Student: The target is the cysteine-rich CPCC domain-containing protein from a Clostridiales bacterium.

Target sequence: MNIGIECPVCGRDKFEDFSDLDSCSVCGWKINVVQYDDHDYSNGNNALSVNECKLEWSLLNNEKTKDTAQKLKSEFTEAMHGLRREFREKGRIKSGMTCDEIRQREIKEREGYVERLEELNKA

Starting minibinder sequence: SRYEFYKQAIRHYIEVSDFSEEVKEKLREILERIDKFEPDSEEMKEVKKLLNSLQDFLRLVNQ

Co-folded model of the target and the binder:
Amino acid sequence: MNIGIECPVCGRDKFEDFSDLDSCSVCGWKINVVQYDDHDYSNGNNALSVNECKLEWSLLNNEKTKDTAQKLKSEFTEAMHGLRREFREKGRIKSGMTCDEIRQREIKEREGYVERLEELNKA
Amino acid sequence: SRYEFYKQAIRHYIEVSDFSEEVKEKLREILERIDKFEPDSEEMKEVKKLLNSLQDFLRLVNQ
Repeated sequence: MNIGIECPVCGRDKFEDFSDLDSCSVCGWKINVVQYDDHDYSNGNNALSVNECKLEWSLLNNEKTKDTAQKLKSEFTEAMHGLRREFREKGRIKSGMTCDEIRQREIKEREGYVERLEELNKA
Repeated sequence: SRYEFYKQAIRHYIEVSDFSEEVKEKLREILERIDKFEPDSEEMKEVKKLLNSLQDFLRLVNQ
């Protein structure tokens, strides 16, 4: 049996090691040694921490909340893609630099999304 | 070592990535010293921040 690194979000995929750029084939969590080691580390390679991804995953797999959770996730994903597209078009990302402006806007999007997930979970 | 997964990632970035020699020298310094860092130390916080930034950058340039 091949004992790998189990996806910390869904538990349904295993990675060979932390040197790859792989994503979980089931839930999409991007392998990241820092976030694997620190489950509350947000705003890394995955915008959400492992614990926030678990909340998201649970809502996506709950019949009562899954449709709303998917809509919220789609809106968040498009907002993040839009931020990347906007700053690339303005030339702020083409040099490979991440400026404080784009980082702060990404943080704000994540915080708003997590708040909506938490509100959905309480309802 | 408690940081063997971190060391695996760091060795990969040193050996096969297009990072500058300045970045690679910093990574080599971390590789040599990381076993002395406590998990909640400021040194370890800076390691985590650096590794996330490098991995973010690699995914961005590989798109």

Tutor: All structures and changes in binding here are computational predictions, not measurements.

Student: What does the binder mutation Arg59Asp do in the first trial?

Tutor: Predicted affinity is higher. On helix 3, Arg59 lies against the target's Lys30 and Asn45, putting two positive charges together. Aspartate keeps both neighbours and forms a salt bridge with Lys30, probably turning repulsion into attraction. The mutation joins the parent sequence, the best design so far, on which each new trial builds.

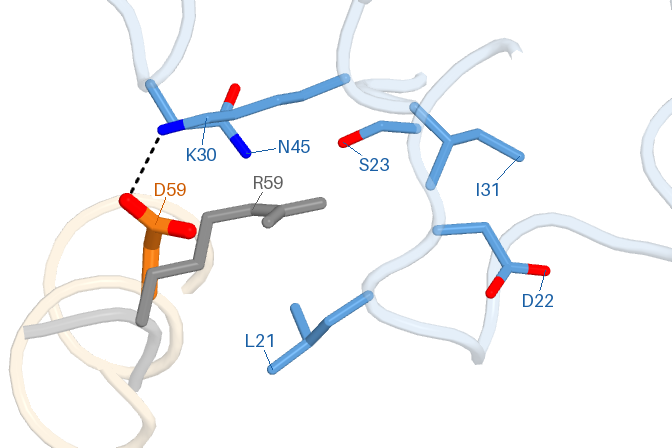
Arg59Asp near target Lys30 and Asn45, with the old side chain gray, the new one orange and target residues blue. Only one of the repeated predictions is pictured each time, with dashes for its possible hydrogen bonds; the text counts only contacts that most of the models share.

Student: What about Lys48Met, on the same helix?

Tutor: It is expected to reduce affinity sharply. Lys48 touches the target's Val34 and Tyr41 and forms a salt bridge with its Asp38. Methionine cannot pair with that charge, which may matter, but the variant has no reliable bound structure to inspect. Lysine stays.

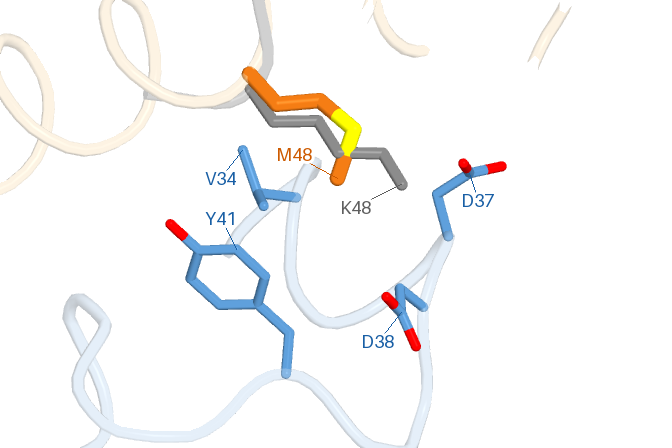
Lys48Met beside target Val34, Asp38 and Tyr41.

Student: And Lys48Arg, which keeps the charge?

Tutor: Predicted affinity is lower, so it is dropped. Arginine still reaches the target's Val34 but loses Tyr41 and the bridge to Asp38. The position of the charge seems to count as well as its sign.

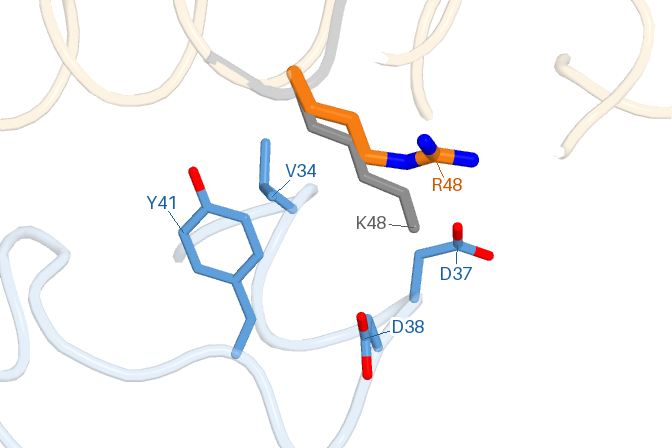
Lys48Arg with target Val34, Asp38 and Tyr41.

Student: How does Phe5Ile fare on helix 1?

Tutor: Predicted affinity is about the same, and Phe5 stays. The ring rests on the target's Phe18 and Tyr36. Isoleucine keeps these and adds Val33 and Asp37, but binder Leu58 loses touch with target Leu21, so gains and losses may cancel.

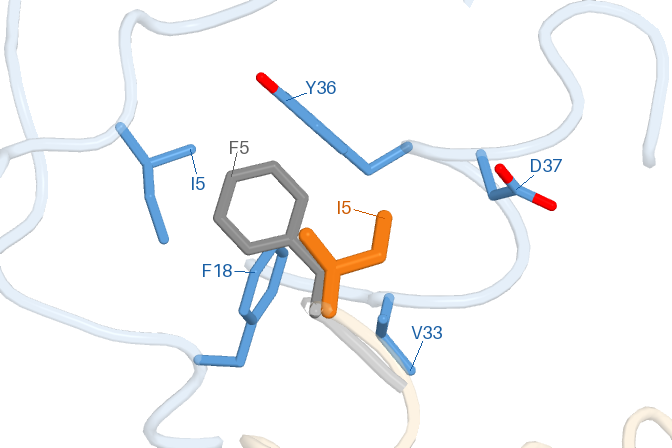
Phe5Ile among target Phe18, Val33, Tyr36 and Asp37.

Student: What happens with Asn62His, near the end of helix 3?

Tutor: No real change in affinity is expected. Either side chain lies against the target's Leu21, and the parent sequence keeps asparagine.

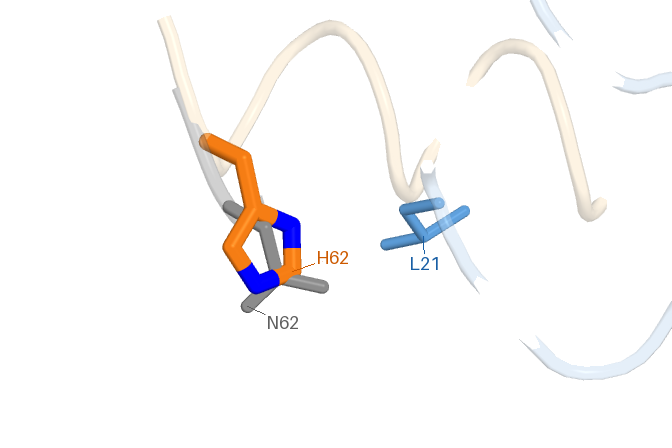
Asn62His next to target Leu21.

Student: And Leu60Glu, also on helix 3?

Tutor: This is expected to reduce affinity. Leu60 sits against the target's Arg84 and Phe87. Glutamate makes salt bridges with Arg84 and Arg88 but gives up Phe87, while binder Asn52 loses a hydrogen bond to the backbone of target Asn43. The new charge pairs apparently fail to repay those losses, so leucine remains.

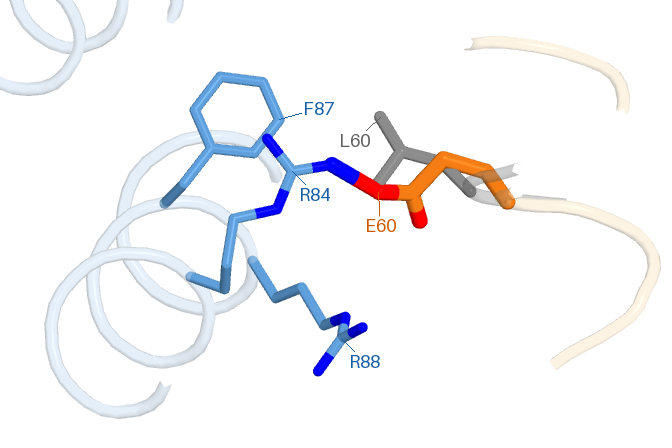
Leu60Glu facing target Arg84, Phe87 and Arg88.

Student: What if Phe5Tyr, Leu51Asn and Asn52Asp come together?

Tutor: Predicted affinity is much lower, with no dependable placement of the binder, and none is kept. In the parent sequence, Phe5 meets target aromatic rings, and Leu51 on helix 3 grazes target Val33 and Val34. Its neighbour Asn52 hydrogen-bonds to target Asn32 and the Asn43 backbone. All three mutations add polarity, and aspartate lacks asparagine's side-chain hydrogen-bond donor, but their effects cannot be separated.

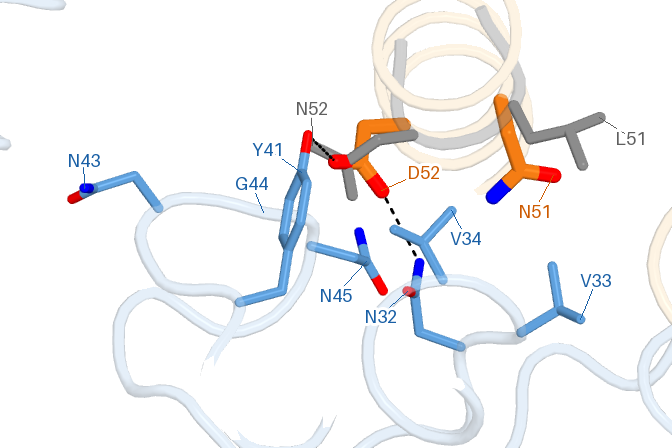
Asn52Asp and Leu51Asn near target Asn32, Val33, Val34 and Asn43.

Student: What does Lys48Ile give?

Tutor: Lower predicted affinity, so lysine stays. Isoleucine preserves contact with target Val34 and Tyr41, but the Asp38 bridge goes, as do binder Asn52's hydrogen bonds. None of the replacements so far shows that bridge, suggesting it helps this parent sequence, though that doesn't explain why methionine fares worst.

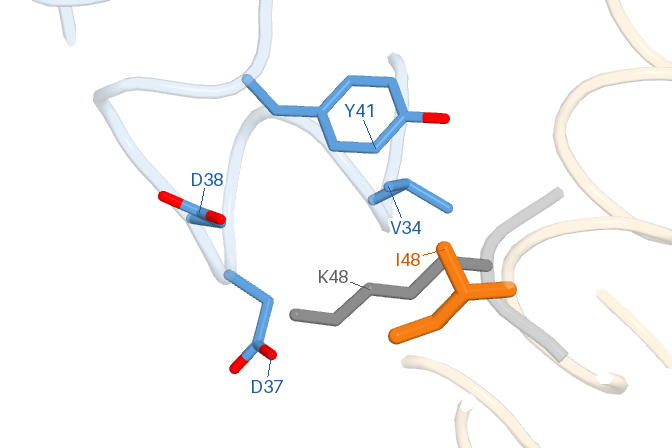
Lys48Ile alongside target Val34, Asp38 and Tyr41.

Student: How about Tyr6His, Asp56Thr and Asn62Tyr in one trial?

Tutor: Together they are expected to reduce affinity greatly, and they are discarded. On helix 1, Tyr6 covers target Val33 and Val34 and hydrogen-bonds to Asp37; histidine loses Val34 and that bond. On helix 3, Thr56 trades a salt bridge with target Arg84 for a faint touch on Asn45, while binder Tyr62 still meets target Leu21. The losses at position 6 are a plausible cause, but this trial doesn't isolate them.

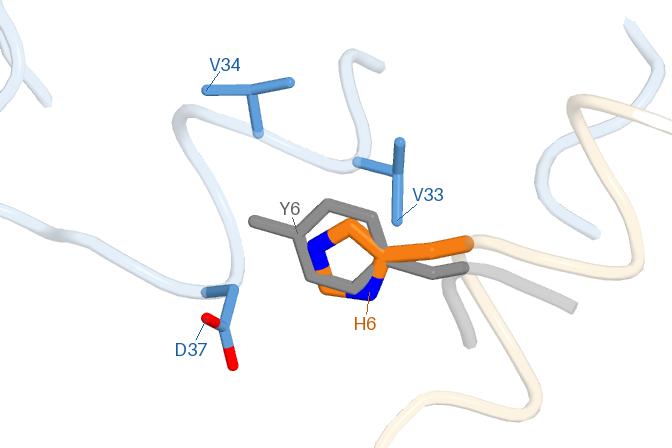
Tyr6His against target Val33, Val34 and Asp37.

Student: And Asp56Ile alone?

Tutor: It is expected to enhance affinity, and it enters the parent sequence. Isoleucine gives up the bridge to target Arg84 and settles against Gly44, while binder Asp59 picks up Arg84. Glycine leaves room for a nonpolar side chain to approach the backbone, so the design probably gains packing without leaving the arginine unpaired.

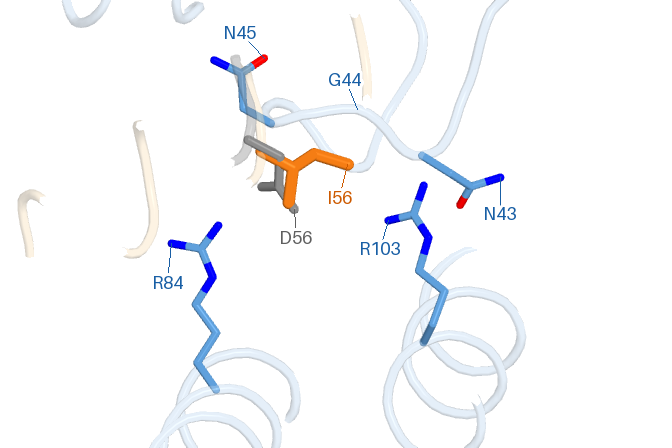
Asp56Ile near target Gly44, Asn45 and Arg84.

Student: What comes of combining Phe5Ile, His12Ala and Val16Arg?

Tutor: Predicted affinity is higher, and all three are carried forward. Binder Ile5 spans target Phe18, Val33, Tyr36 and Asp37. Further along helix 1, Ala12 largely withdraws from target Ser19, which Arg16 now reaches from a loop where valine had no steady partner. Binder Gln8 and Ala9 close onto target Phe18, and binder Tyr13 onto Ser19. In exchange, Gln8 loses its hydrogen bond to the Phe18 backbone, and binder Lys48 its bridge to target Asp38. Smaller side chains may let helix 1 sit closer, but no single mutation earns the credit; Phe5Ile alone was neutral earlier.

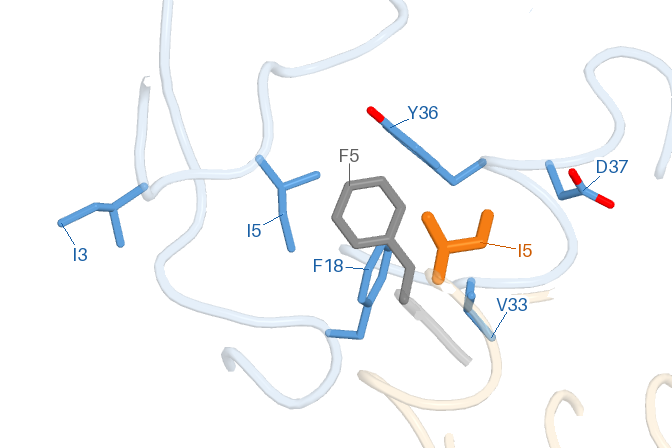
Phe5Ile with target Phe18, Val33, Tyr36 and Asp37.

Student: What does Asn62His do in this parent sequence?

Tutor: Predicted affinity again holds level. Histidine simply takes over the contact with target Leu21, so Asn62 stays.

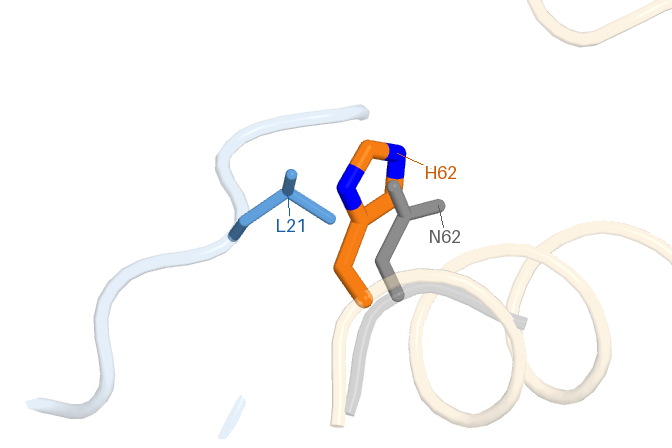
Asn62His beside target Leu21.

Student: And Lys48Arg with Asn52Glu and Gln63Phe?

Tutor: That set is expected to reduce affinity and is left behind. Arg48 keeps target Val34. Glu52 still bonds to target Asn32, but leaves Tyr41 and shifts its backbone bond from Asn43 to Asn45. At the binder's tip, Phe63 loses glutamine's hydrogen bond to target Arg88. Binder Tyr6 and Gln55 also shed contacts, so the cost may be spread across several sites.

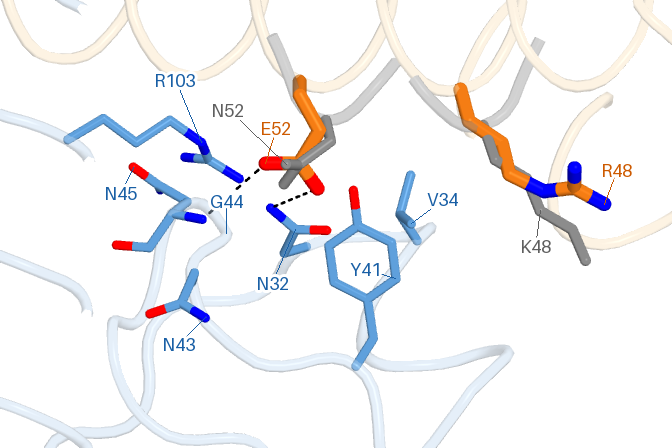
Asn52Glu and Lys48Arg near target Asn32, Val34, Tyr41 and Asn45.

Student: How do Ile5Lys, Arg16Gln and Leu60Tyr fare?

Tutor: Predicted affinity is far lower, and the parent sequence stands. The original residues meet the target's Phe18 patch, Ser19 and Phe87, respectively. Placing lysine in that largely nonpolar patch could be costly, but with three mutations and no trustworthy bound structure, this is conjecture.

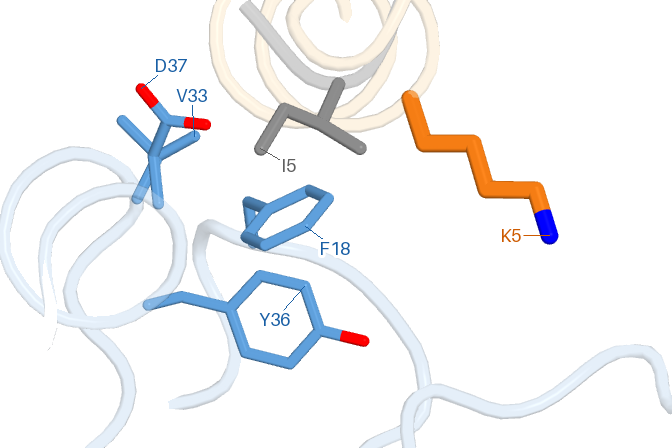
Ile5Lys laid onto the earlier design's pose, near target Phe18, Val33 and Tyr36.

Student: What about Asn52Trp by itself?

Tutor: It is expected to reduce affinity steeply. Asparagine's hydrogen bonds to target Asn32 and Asn43 vanish, along with its Tyr41 contact, leaving tryptophan against Gly44. Binder Ile56 loses that glycine, and binder Tyr6 and Gln55 lose contacts too. The bulky ring probably crowds a site suited to a small amide, so Asn52 stays.

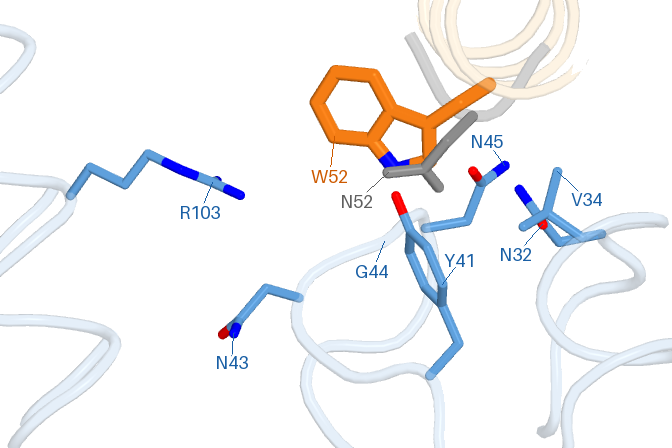
Asn52Trp among target Asn32, Tyr41, Asn43 and Gly44.

Student: And Ala12Tyr, Leu51Glu and Leu60Phe together?

Tutor: Much lower predicted affinity rules them out. In the parent sequence, Ala12 skims target Asp17 and Ser19, Leu51 meets target Val33, and Leu60 meets target Phe87. Added bulk or a charge beside valine might interfere, but the variant's placement is too uncertain to tell.

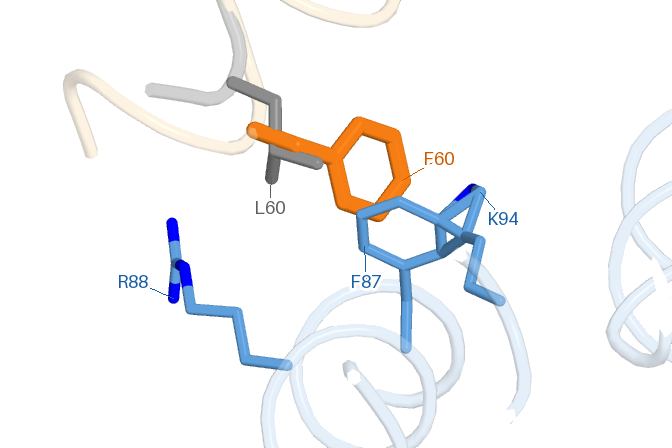
Leu60Phe laid onto the earlier design's pose, near target Phe87, Arg88 and Lys94.

Student: What does Ile5Leu do?

Tutor: Affinity is expected to stay about level. Leucine keeps target Phe18 and Tyr36 while letting go of Val33 and Asp37, suggesting that the aromatic partners matter most here. Isoleucine is retained.

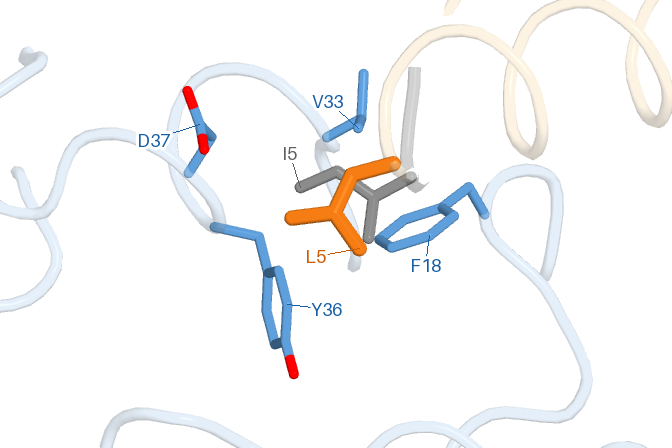
Ile5Leu with target Phe18, Val33, Tyr36 and Asp37.

Student: And Tyr6Lys, next door?

Tutor: Predicted affinity is far lower, so tyrosine stays. No convincing complex emerges, but a flexible, charged chain presumably cannot replace a ring that covers target Val33 and Val34 while offering a hydrogen bond to Asp37.

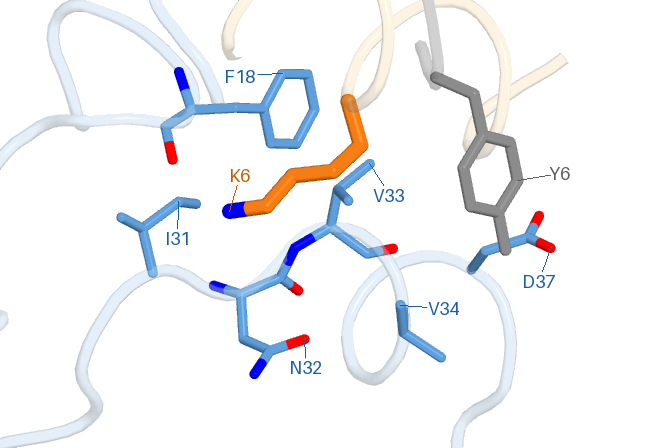
Tyr6Lys laid onto the earlier design's pose, near target Val33, Val34 and Asp37.

Student: What does Lys48Arg do in the current parent sequence?

Tutor: Predicted affinity is essentially unchanged, and lysine is kept. Both residues touch only target Val34. This mutation was unfavorable earlier, probably because there was then a bridge to target Asp38 to lose.

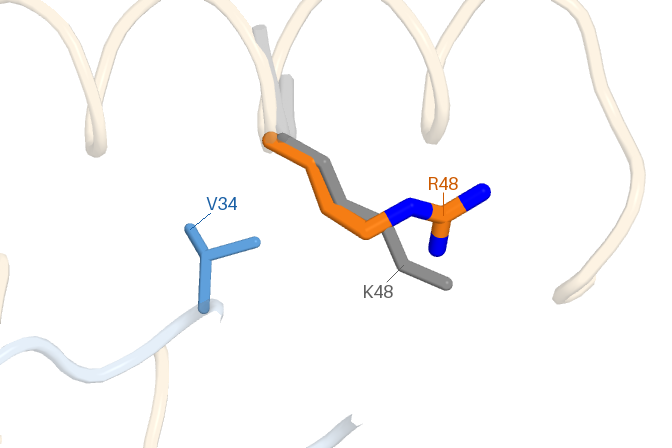
Lys48Arg next to target Val34.

Student: Which design is best overall?

Tutor: The one carrying Phe5Ile, His12Ala, Val16Arg, Asp56Ile and Arg59Asp. Its predicted affinity is much higher than the starting design's, and its interface is modelled with confidence.

Final sequence: SRYEIYKQAIRAYIERSDFSEEVKEKLREILERIDKFEPDSEEMKEVKKLLNSLQIFLDLVNQ

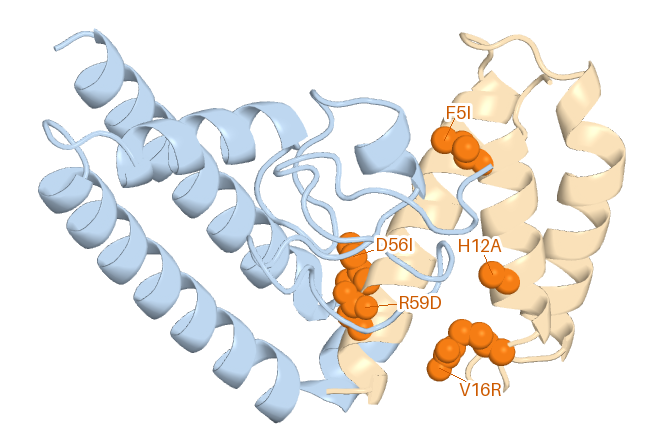
The final complex, with the target pale blue, the binder pale orange and side chains that differ from the start as orange spheres.

Student: So what does this target want from a binder?

Tutor: On helix 1, the predictions favor a nonpolar residue at position 5 against target Phe18 and Tyr36, and tyrosine at 6 for target Val33, Val34 and Asp37. Alanine at 12 and arginine at 16 are supported only as a set with Ile5.

On helix 3, they favor asparagine at 52 for hydrogen bonds to target Asn32 and Asn43, isoleucine at 56 against target Gly44, and leucine at 60 against target Phe87. Aspartate is preferred to arginine at 59, although its partners shift, and in the final design it hydrogen-bonds to target Asn45. Lysine is the safest choice at 48, while 62 accepts asparagine or histidine.

They disfavor lysine at 6, a bulky ring at 52, glutamate at 60 and, at least while the bridge to target Asp38 is present, nonpolar residues at 48.